# Fitting a minibinder to a bacterial NUDIX hydrolase

The surface this binder covers on a bacterial NUDIX hydrolase combines a long loop near the start of the chain with a patch of strands and aromatic side chains, edged by charged residues.

Target sequence: MSDEHPRVTWDGKAISPDPPFGATVVVFRRQPALSILLLHRAHHGAEYEGDWAWTPPAGARQPGEAVADAAERELYEEAGLRVPITACAASATEWAVFLAEVGDREMIRLIDPEHDRFAWVSPGEALRRVAPEVARETLAKALACIDATMKESE

Starting binder, 94 residues: NEVEEIDEEITSEEDVRRVLRVIERAIREGNEDQLERIIDVLERRLSPRHARLVQFFMMIRPPPTPEQALNQLYNILRIILDMLRREREERRRQ

Predicted starting complex, target first:
């Protein structure tokens, strides 16, 4: 009976009972130089630069939602983007990782007030800004996937 | 104190149940000042993959109050318990 209580966030949103529990979408563009989209979370204030301050778009999967659909939904909700996504070998059982390539003219829109700003940064700068280590490790693996797609294209 | 009773490696279903009992008591007794200590233990004692889930939900969906944070931690740890139960069942079938 107690095991029948729904798993919810503090505000009552259902959490998927099964992995993957969420998805990250590493958004990149090739022009004028390879750049990675990072979003800054507003919760700890505009000057906060600690753990989880800067990440790619990411969010929780809803019960019954396909993980690719969760990734697309979060990409739109957090960055205002409706672009194709591709699965990435950086995905783990618990958390999926996707890639999204955009052109240099694609506009970012912070629809949800959860994020207060964004930045296009080099891969090296992305690795410096993203914390903690587990998030940085995930980003590093996704960057390897991006390198593979660039190599494949020529 | 009771948080010290869970300050050891948290890897088994029984370890997680012990954590759940400590959180449930903190909620029931209104002992919200235990939140910071519980979070510190979890960061140090959970496996990296389980710690990642806790960190993600607590930072991505940050609870406004300590009471809500304790309730959210409780539910995240129930998910971790479910994961461990599934892994045990999978091993049994192997």
């Amino acid at each position: 009976m107690s095991d029948e209580h729904p798993r919810v966030t503090w505000d009552g949103k259902a959490i998927s009972p099964d992995p993957p529990f969420g998805a990250t979408v590493v958004v990149f563009r090739r022009q004028p130089a390879l750049s990675i989209l990072l979003l800054h979370r507003a919760h700890h204030g505009a000057e906060y630069e600690g753990d989880w301050a800067w990440t790619p778009p990411a969010g929780a999967r809803q019960p019954g939602e396909a993980v690719a659909d969760a990734a697309e939904r979060e990409l739109y909700e957090e960055a205002g983007l409706r672009v194709p996504i591709t699965a990435c070998a950086a995905s783990a059982t618990e958390w999926a990782v996707f890639l999204a390539e955009v052109g240099d003219r694609e506009m970012i829109r912070l629809i949800d007030p959860e994020h207060d700003r964004f930045a296009w940064v080099s891969p090296g700068e992305a690795l410096r800004r993203v914390a903690p280590e587990v998030a940085r490790e995930t980003l590093a693996k996704a960057l390897a996937c991006i390198d593979a797609t660039m190599k494949e294209s020529e | 104190n009771e948080v010290e009773e869970i300050d050891e490696e948290i890897t088994s279903e029984e370890d997680v149940r012990r954590v759940l009992r400590v959180i449930e008591r903190a909620i029931r007794e209104g002992n919200e000042d235990q939140l910071e200590r519980i979070i510190d233990v979890l960061e140090r004692r959970l496996s990296p993959r389980h710690a990642r889930l806790v960190q993600f939900f607590m930072m991505i969906r940050p609870p406004p109050t300590p009471e809500q944070a304790l309730n959210q931690l409780y539910n995240i740890l129930r998910i971790i318990l479910d994961m461990l139960r599934r892994e045990r069942e999978e091993r049994r079938r192997q």

The binder's third helix lies across target Phe21, Trp52 and Trp95. The loop after it passes target Trp10 and Arg41, and the fourth helix follows the target's long loop around Arg7. All structures and binding effects here come from calculation rather than experiment. Each variant is built on, and compared with, the best design so far: the incumbent.

## Proline 62 to leucine

What happens when this proline in the binder's loop becomes leucine?

Prediction: The replacement is neutral. Pro62 touches target His43 and makes a backbone hydrogen bond to Trp10. Leucine gives these up to rest against target Arg41, His44 and Trp52, apparently an even trade.

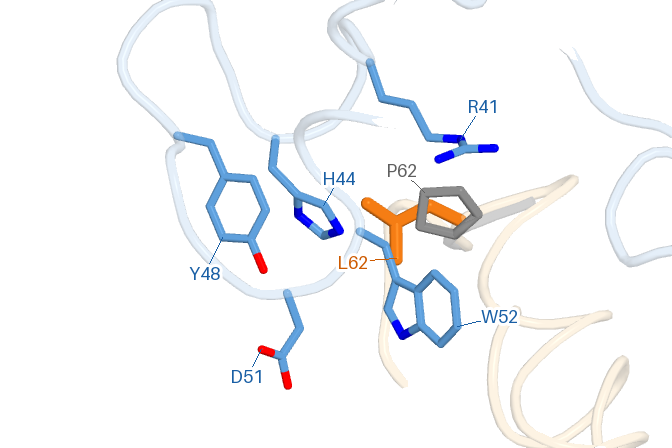
Proline 62 to leucine near target Arg41, His44 and Trp52, with the old binder overlaid on the new pose, the old side chain gray, the new orange and the target blue. These views use one predicted model apiece and draw its polar contacts as dashes; the text follows the consensus of the predictions, so the two can differ.

## Arginine 61 to lysine

Does it matter which positive residue occupies this loop position?

Prediction: Computed binding holds steady. Lysine keeps arginine's salt bridge to target Asp11 and backbone hydrogen bond to Trp10, though it sits near the like-charged Lys13. Either positive group seems to serve.

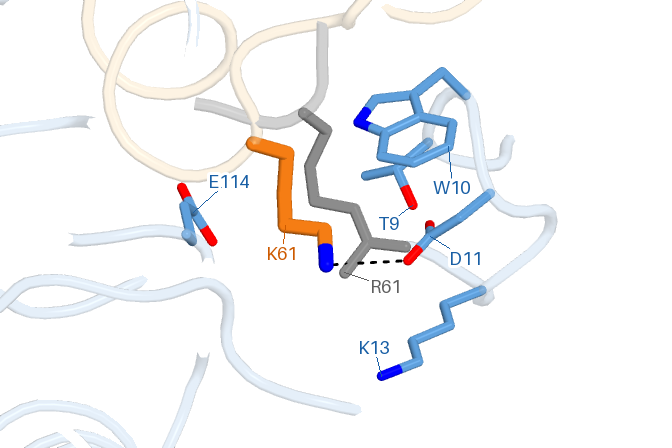
Arginine 61 to lysine, with target Trp10, Asp11 and Lys13.

## Arginine 78 to methionine

How does an uncharged side chain fare here in the fourth helix?

Prediction: The modelled interaction stays much the same. Arg78 hydrogen-bonds to the backbone of target Ser2 and His5 but lies close to the positive Arg7. Methionine only touches Arg7, so relief from repulsion may offset the lost bonds.

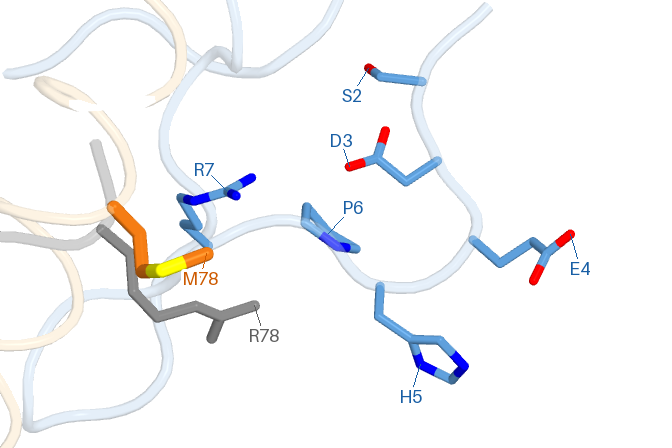
Arginine 78 to methionine, with target Ser2, His5 and Arg7.

## Isoleucine 79 to tyrosine

What does an aromatic ring do at the next position?

Prediction: It is expected to hurt. Ile79 nestles against target Arg7, Ile15 and Phe21. Tyrosine keeps Phe21, reaches Pro6, Val8 and Pro17, and bonds to the backbone of Ser16 and Pro17. But the pose shifts, and binder Asn75 and Arg78 lose their hydrogen bonds to the target's backbone, suggesting the ring is too bulky.

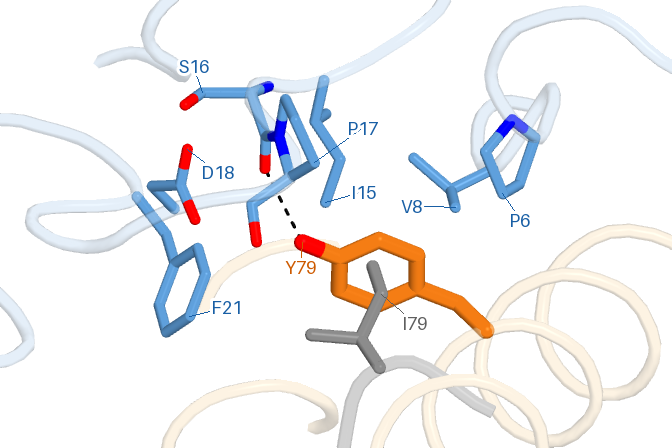
Isoleucine 79 to tyrosine, with target Val8, Ile15, Ser16, Pro17 and Phe21.

## Glutamine 72 to valine

And a short, branched residue earlier in the same helix?

Prediction: Computed binding goes down. Gln72 lies against target Thr9 and Trp10 and hydrogen-bonds to the Trp10 backbone. Valine still touches Trp10, but it lacks the reach and the amide for that bond, which probably explains the drop.

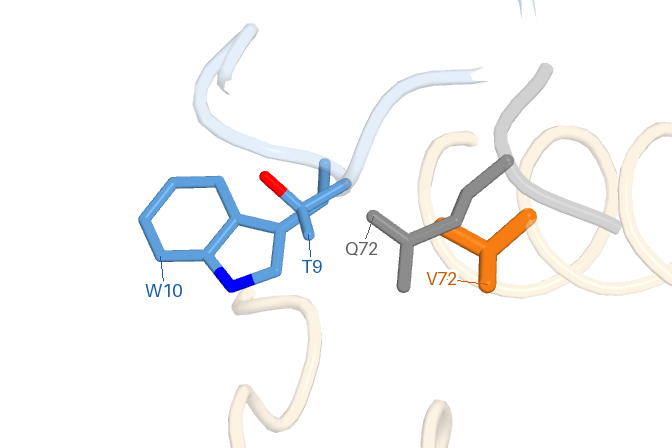
Glutamine 72 to valine, with target Thr9 and Trp10.

## Methionine 59 to phenylalanine

How does phenylalanine compare at the end of the third helix?

Prediction: The modelled interaction gets weaker. Both residues contact target Trp52, but binder Phe56 now loses that tryptophan, and binder Pro62 its bond to target Trp10. Despite new contacts elsewhere, the rigid ring may accommodate its neighbours less well than flexible methionine.

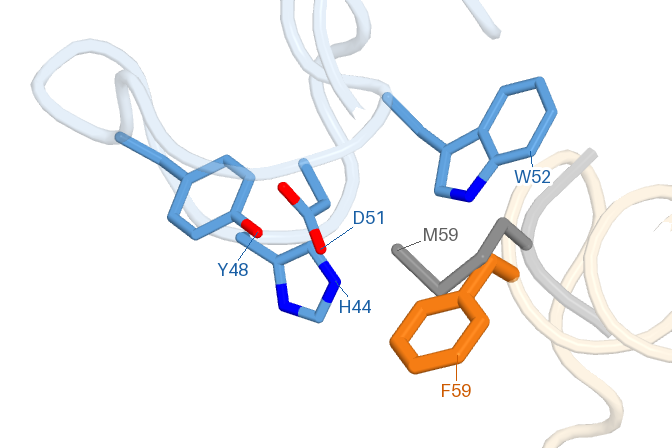
Methionine 59 to phenylalanine, with target His44, Tyr48 and Trp52.

## Proline 62 to tyrosine

Back in the loop, what difference does tyrosine make?

Prediction: Little or none. Tyrosine exchanges proline's contacts with target Trp10 and His43 for one with His44, while binder Ile60 gains target Ala58 and Gly59. As with leucine, the loop seems to find an equivalent arrangement.

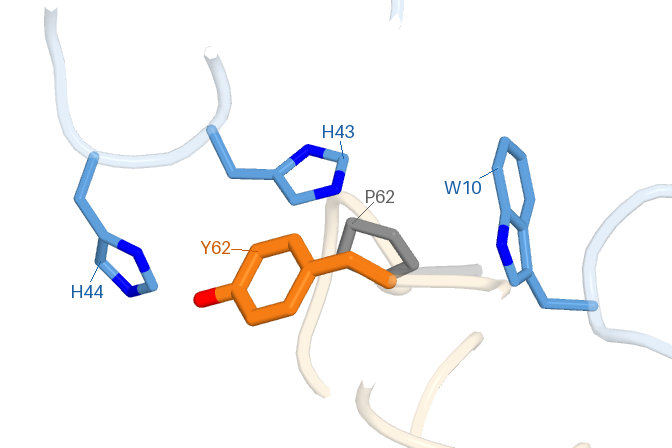
Proline 62 to tyrosine, with target Trp10, His43 and His44.

## Isoleucine 60 to valine and arginine 78 to glutamine

What comes of changing the loop and the fourth helix together?

Prediction: The pair is expected to help, and this variant becomes the incumbent. Val60 keeps isoleucine's contact with target Arg41 and adds Trp52. Gln78 gives up the bonds to target Ser2 and His5 and touches Arg7 without repelling it. Binder Arg52 and Leu53 also gain target Trp95. Neither replacement can be credited alone, and removing the charge at 78 was not enough with methionine.

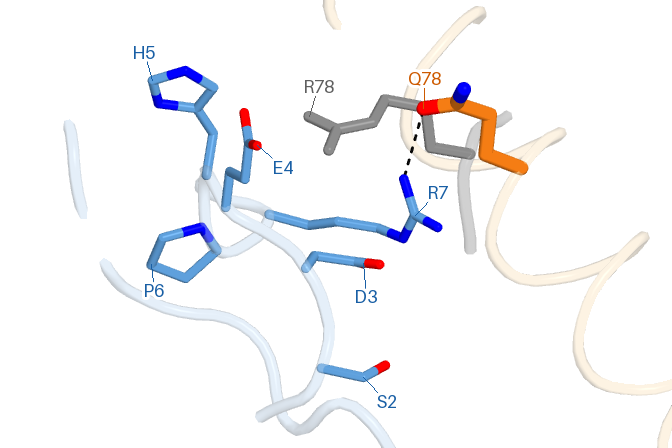
Arginine 78 to glutamine, with target Ser2, His5 and Arg7.

## Proline 48 to aspartate and aspartate 82 to glutamate

What follows from adding an acid to the third helix and lengthening one in the fourth?

Prediction: The combination is deleterious. Pro48 only grazes target Val134, and aspartate there finds no lasting partner. Glu82 touches target Arg7 but lacks the salt bridge Asp82 makes. This variant cannot apportion the loss between them.

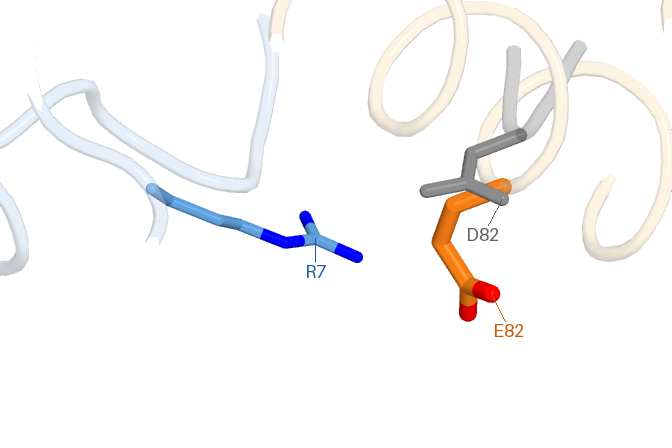
Aspartate 82 to glutamate, with target Arg7.

## Asparagine 31 to arginine

What about a positive charge in an earlier binder loop?

Prediction: Computed binding falls. Neither side chain has a steady partner on the target. Binder Arg52 and Leu53 lose target Trp95, while other contacts form nearby, but none of this explains how position 31 exerts its effect.

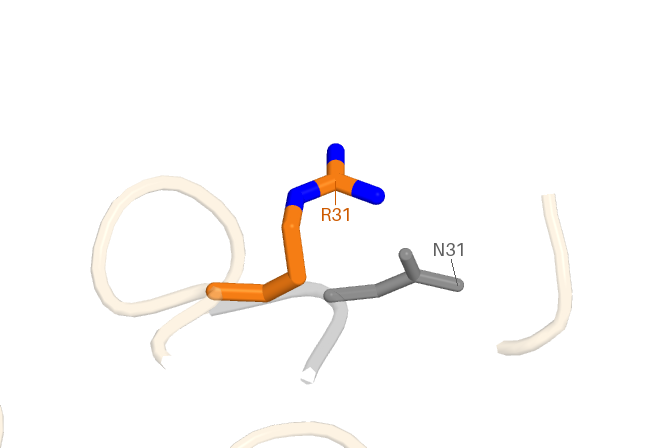
Asparagine 31 to arginine, with no target residue near enough to draw.

## Aspartate 82 to glutamate

What does the longer acid do by itself?

Prediction: It is neutral. Glutamate merely brushes target Arg7, so aspartate's salt bridge appears dispensable. The earlier pair's loss therefore probably comes from Asp48, alone or combined with Glu82.

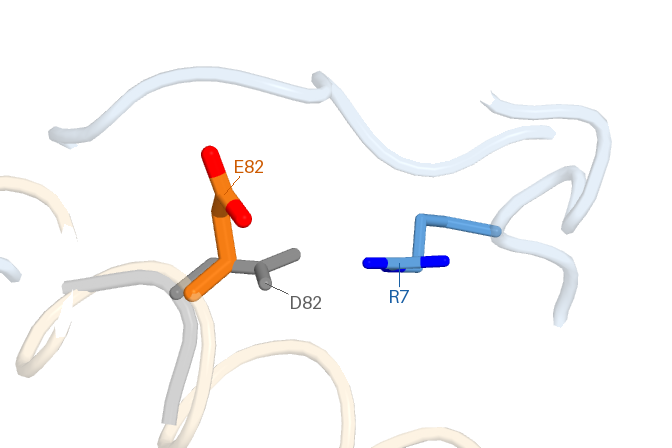
Aspartate 82 to glutamate on its own, with target Arg7.

## Arginine 52 to proline and proline 63 to tyrosine

Suppose the third helix gains a proline while the loop loses one?

Prediction: The modelled interaction gets much weaker. Arg52 hydrogen-bonds to target Thr24 and lies against Trp52, Trp95 and Val134; proline retains only Val134 and may distort the helix. Tyr63 loses proline's hold on target Trp10, and binder Arg61 loses its backbone bond to that residue. Either replacement, or both, could be responsible.

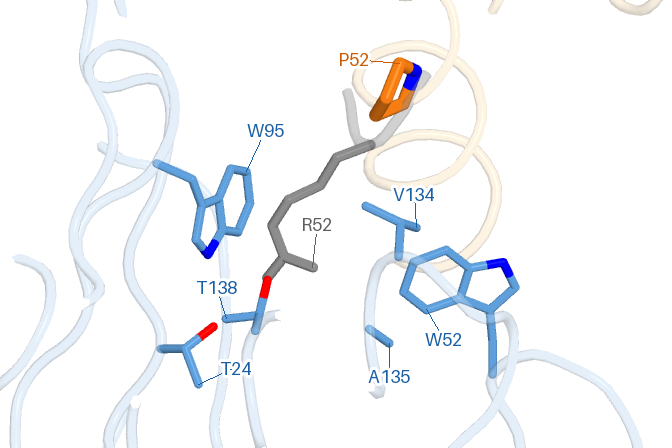
Arginine 52 to proline, with target Thr24, Trp52, Trp95 and Val134.

## Proline 63 to alanine

What if this loop proline becomes a small residue without a ring?

Prediction: Computed binding is essentially unchanged. Alanine rests on target Trp10 as proline does, so the proline ring itself seems unnecessary.

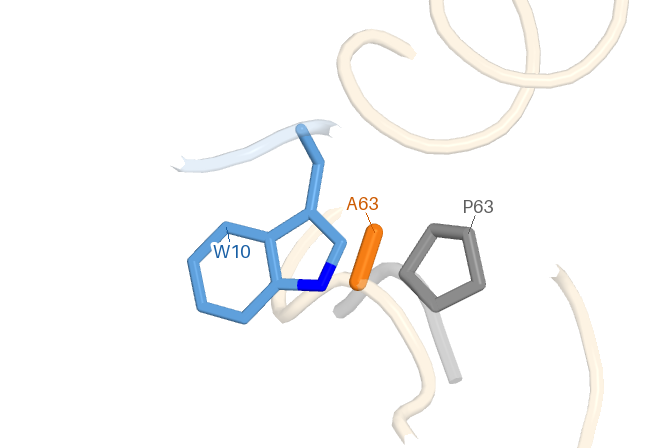
Proline 63 to alanine, with target Trp10.

## Proline 63 to leucine

And leucine in the same place?

Prediction: This is expected to hurt. Leucine also touches target Trp10, but binder Arg61 loses its backbone bond to that residue and binder Gln72 no longer packs against it. Given the alanine result, extra bulk probably displaces these neighbours.

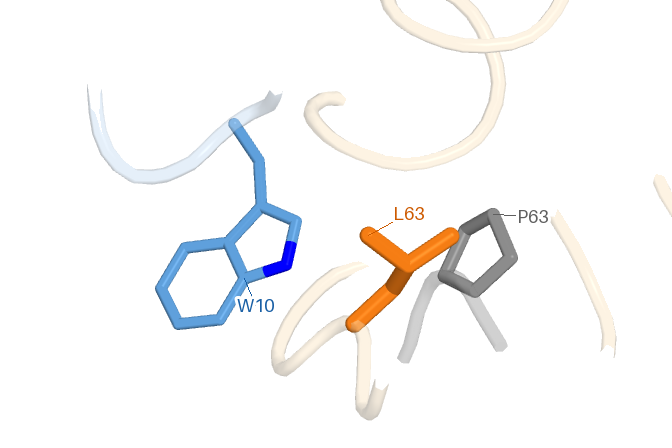
Proline 63 to leucine, with target Trp10.

## Valine 60 to leucine

How does leucine do at the start of the loop?

Prediction: Computed binding goes up, giving a new incumbent. Valine touches target Arg41 and Trp52. Leucine keeps Trp52, extends to Ala58 and Trp95, and makes a backbone hydrogen bond to Arg41. Its longer reach seems to fill this hydrophobic patch better.

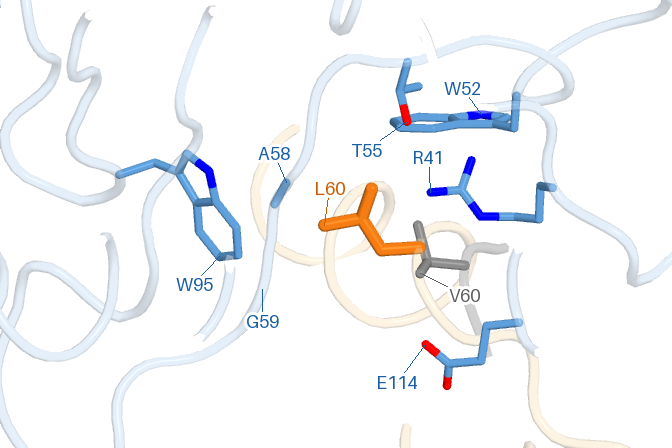
Valine 60 to leucine, with target Arg41, Trp52, Ala58 and Trp95.

## Phenylalanine 57 to asparagine

What happens when this aromatic residue in the third helix turns small and polar?

Prediction: The replacement is beneficial and is carried forward. Phe57 contacts target Ile15, Phe21, Ala60 and Trp95, whereas asparagine keeps only Ile15. Meanwhile binder Arg52 gains target Phe21, Glu94 and Trp95. Removing the ring may let the helix settle differently, although the contacts do not fully explain the gain.

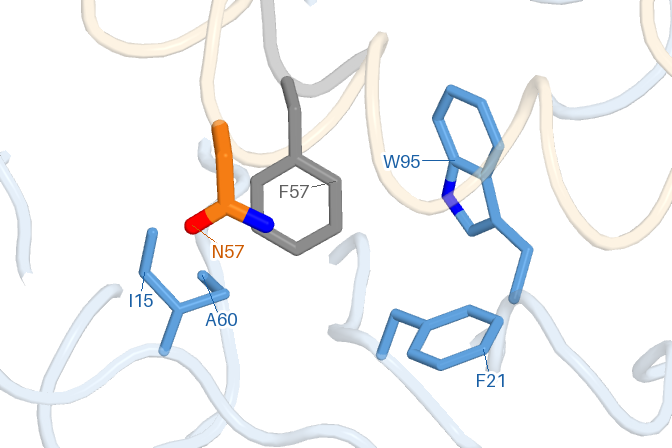
Phenylalanine 57 to asparagine, with target Ile15, Phe21, Ala60 and Trp95.

## What this target wants from a binder

The best design carries Asn57, Leu60 and Gln78. Its predicted binding is far stronger than that of the starting binder, and its interface is modelled with confidence.

Final sequence: NEVEEIDEEITSEEDVRRVLRVIERAIREGNEDQLERIIDVLERRLSPRHARLVQFNMMLRPPPTPEQALNQLYNILQIILDMLRREREERRRQ

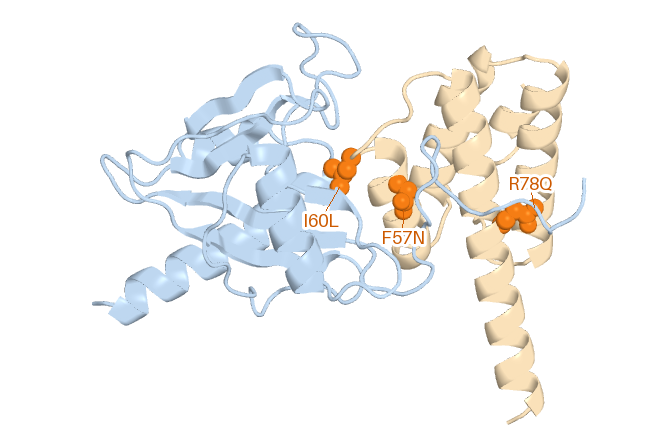
The final complex, with the target pale blue, the binder pale orange and side chains that differ from the start as orange spheres.

The predictions favor a hydrophobic centre that fits without crowding. Binder Phe56, never varied, spans target Phe21, Trp95 and the adjoining strands, with binder Arg52 lying along the same aromatic residues. Around them, the models prefer flexible methionine at 59 against target Trp52, leucine at 60 against Trp52 and Ala58, and asparagine over phenylalanine at 57.

Along the target's long loop, they favor a compact residue at binder position 63 against Trp10, glutamine at 72 to bond with the Trp10 backbone, and isoleucine at 79 against Ile15. Either arginine or lysine at 61 pairs with target Asp11. An uncharged residue at 78 is accepted beside target Arg7, and positions 62 and 82 tolerate the alternatives tried.

The predictions argue against rings at 59 and 79, leucine at 63, valine at 72 and, for unclear reasons, arginine at 31. Aspartate at 48, proline at 52 and tyrosine at 63 are also suspect, though each appears only in a pair.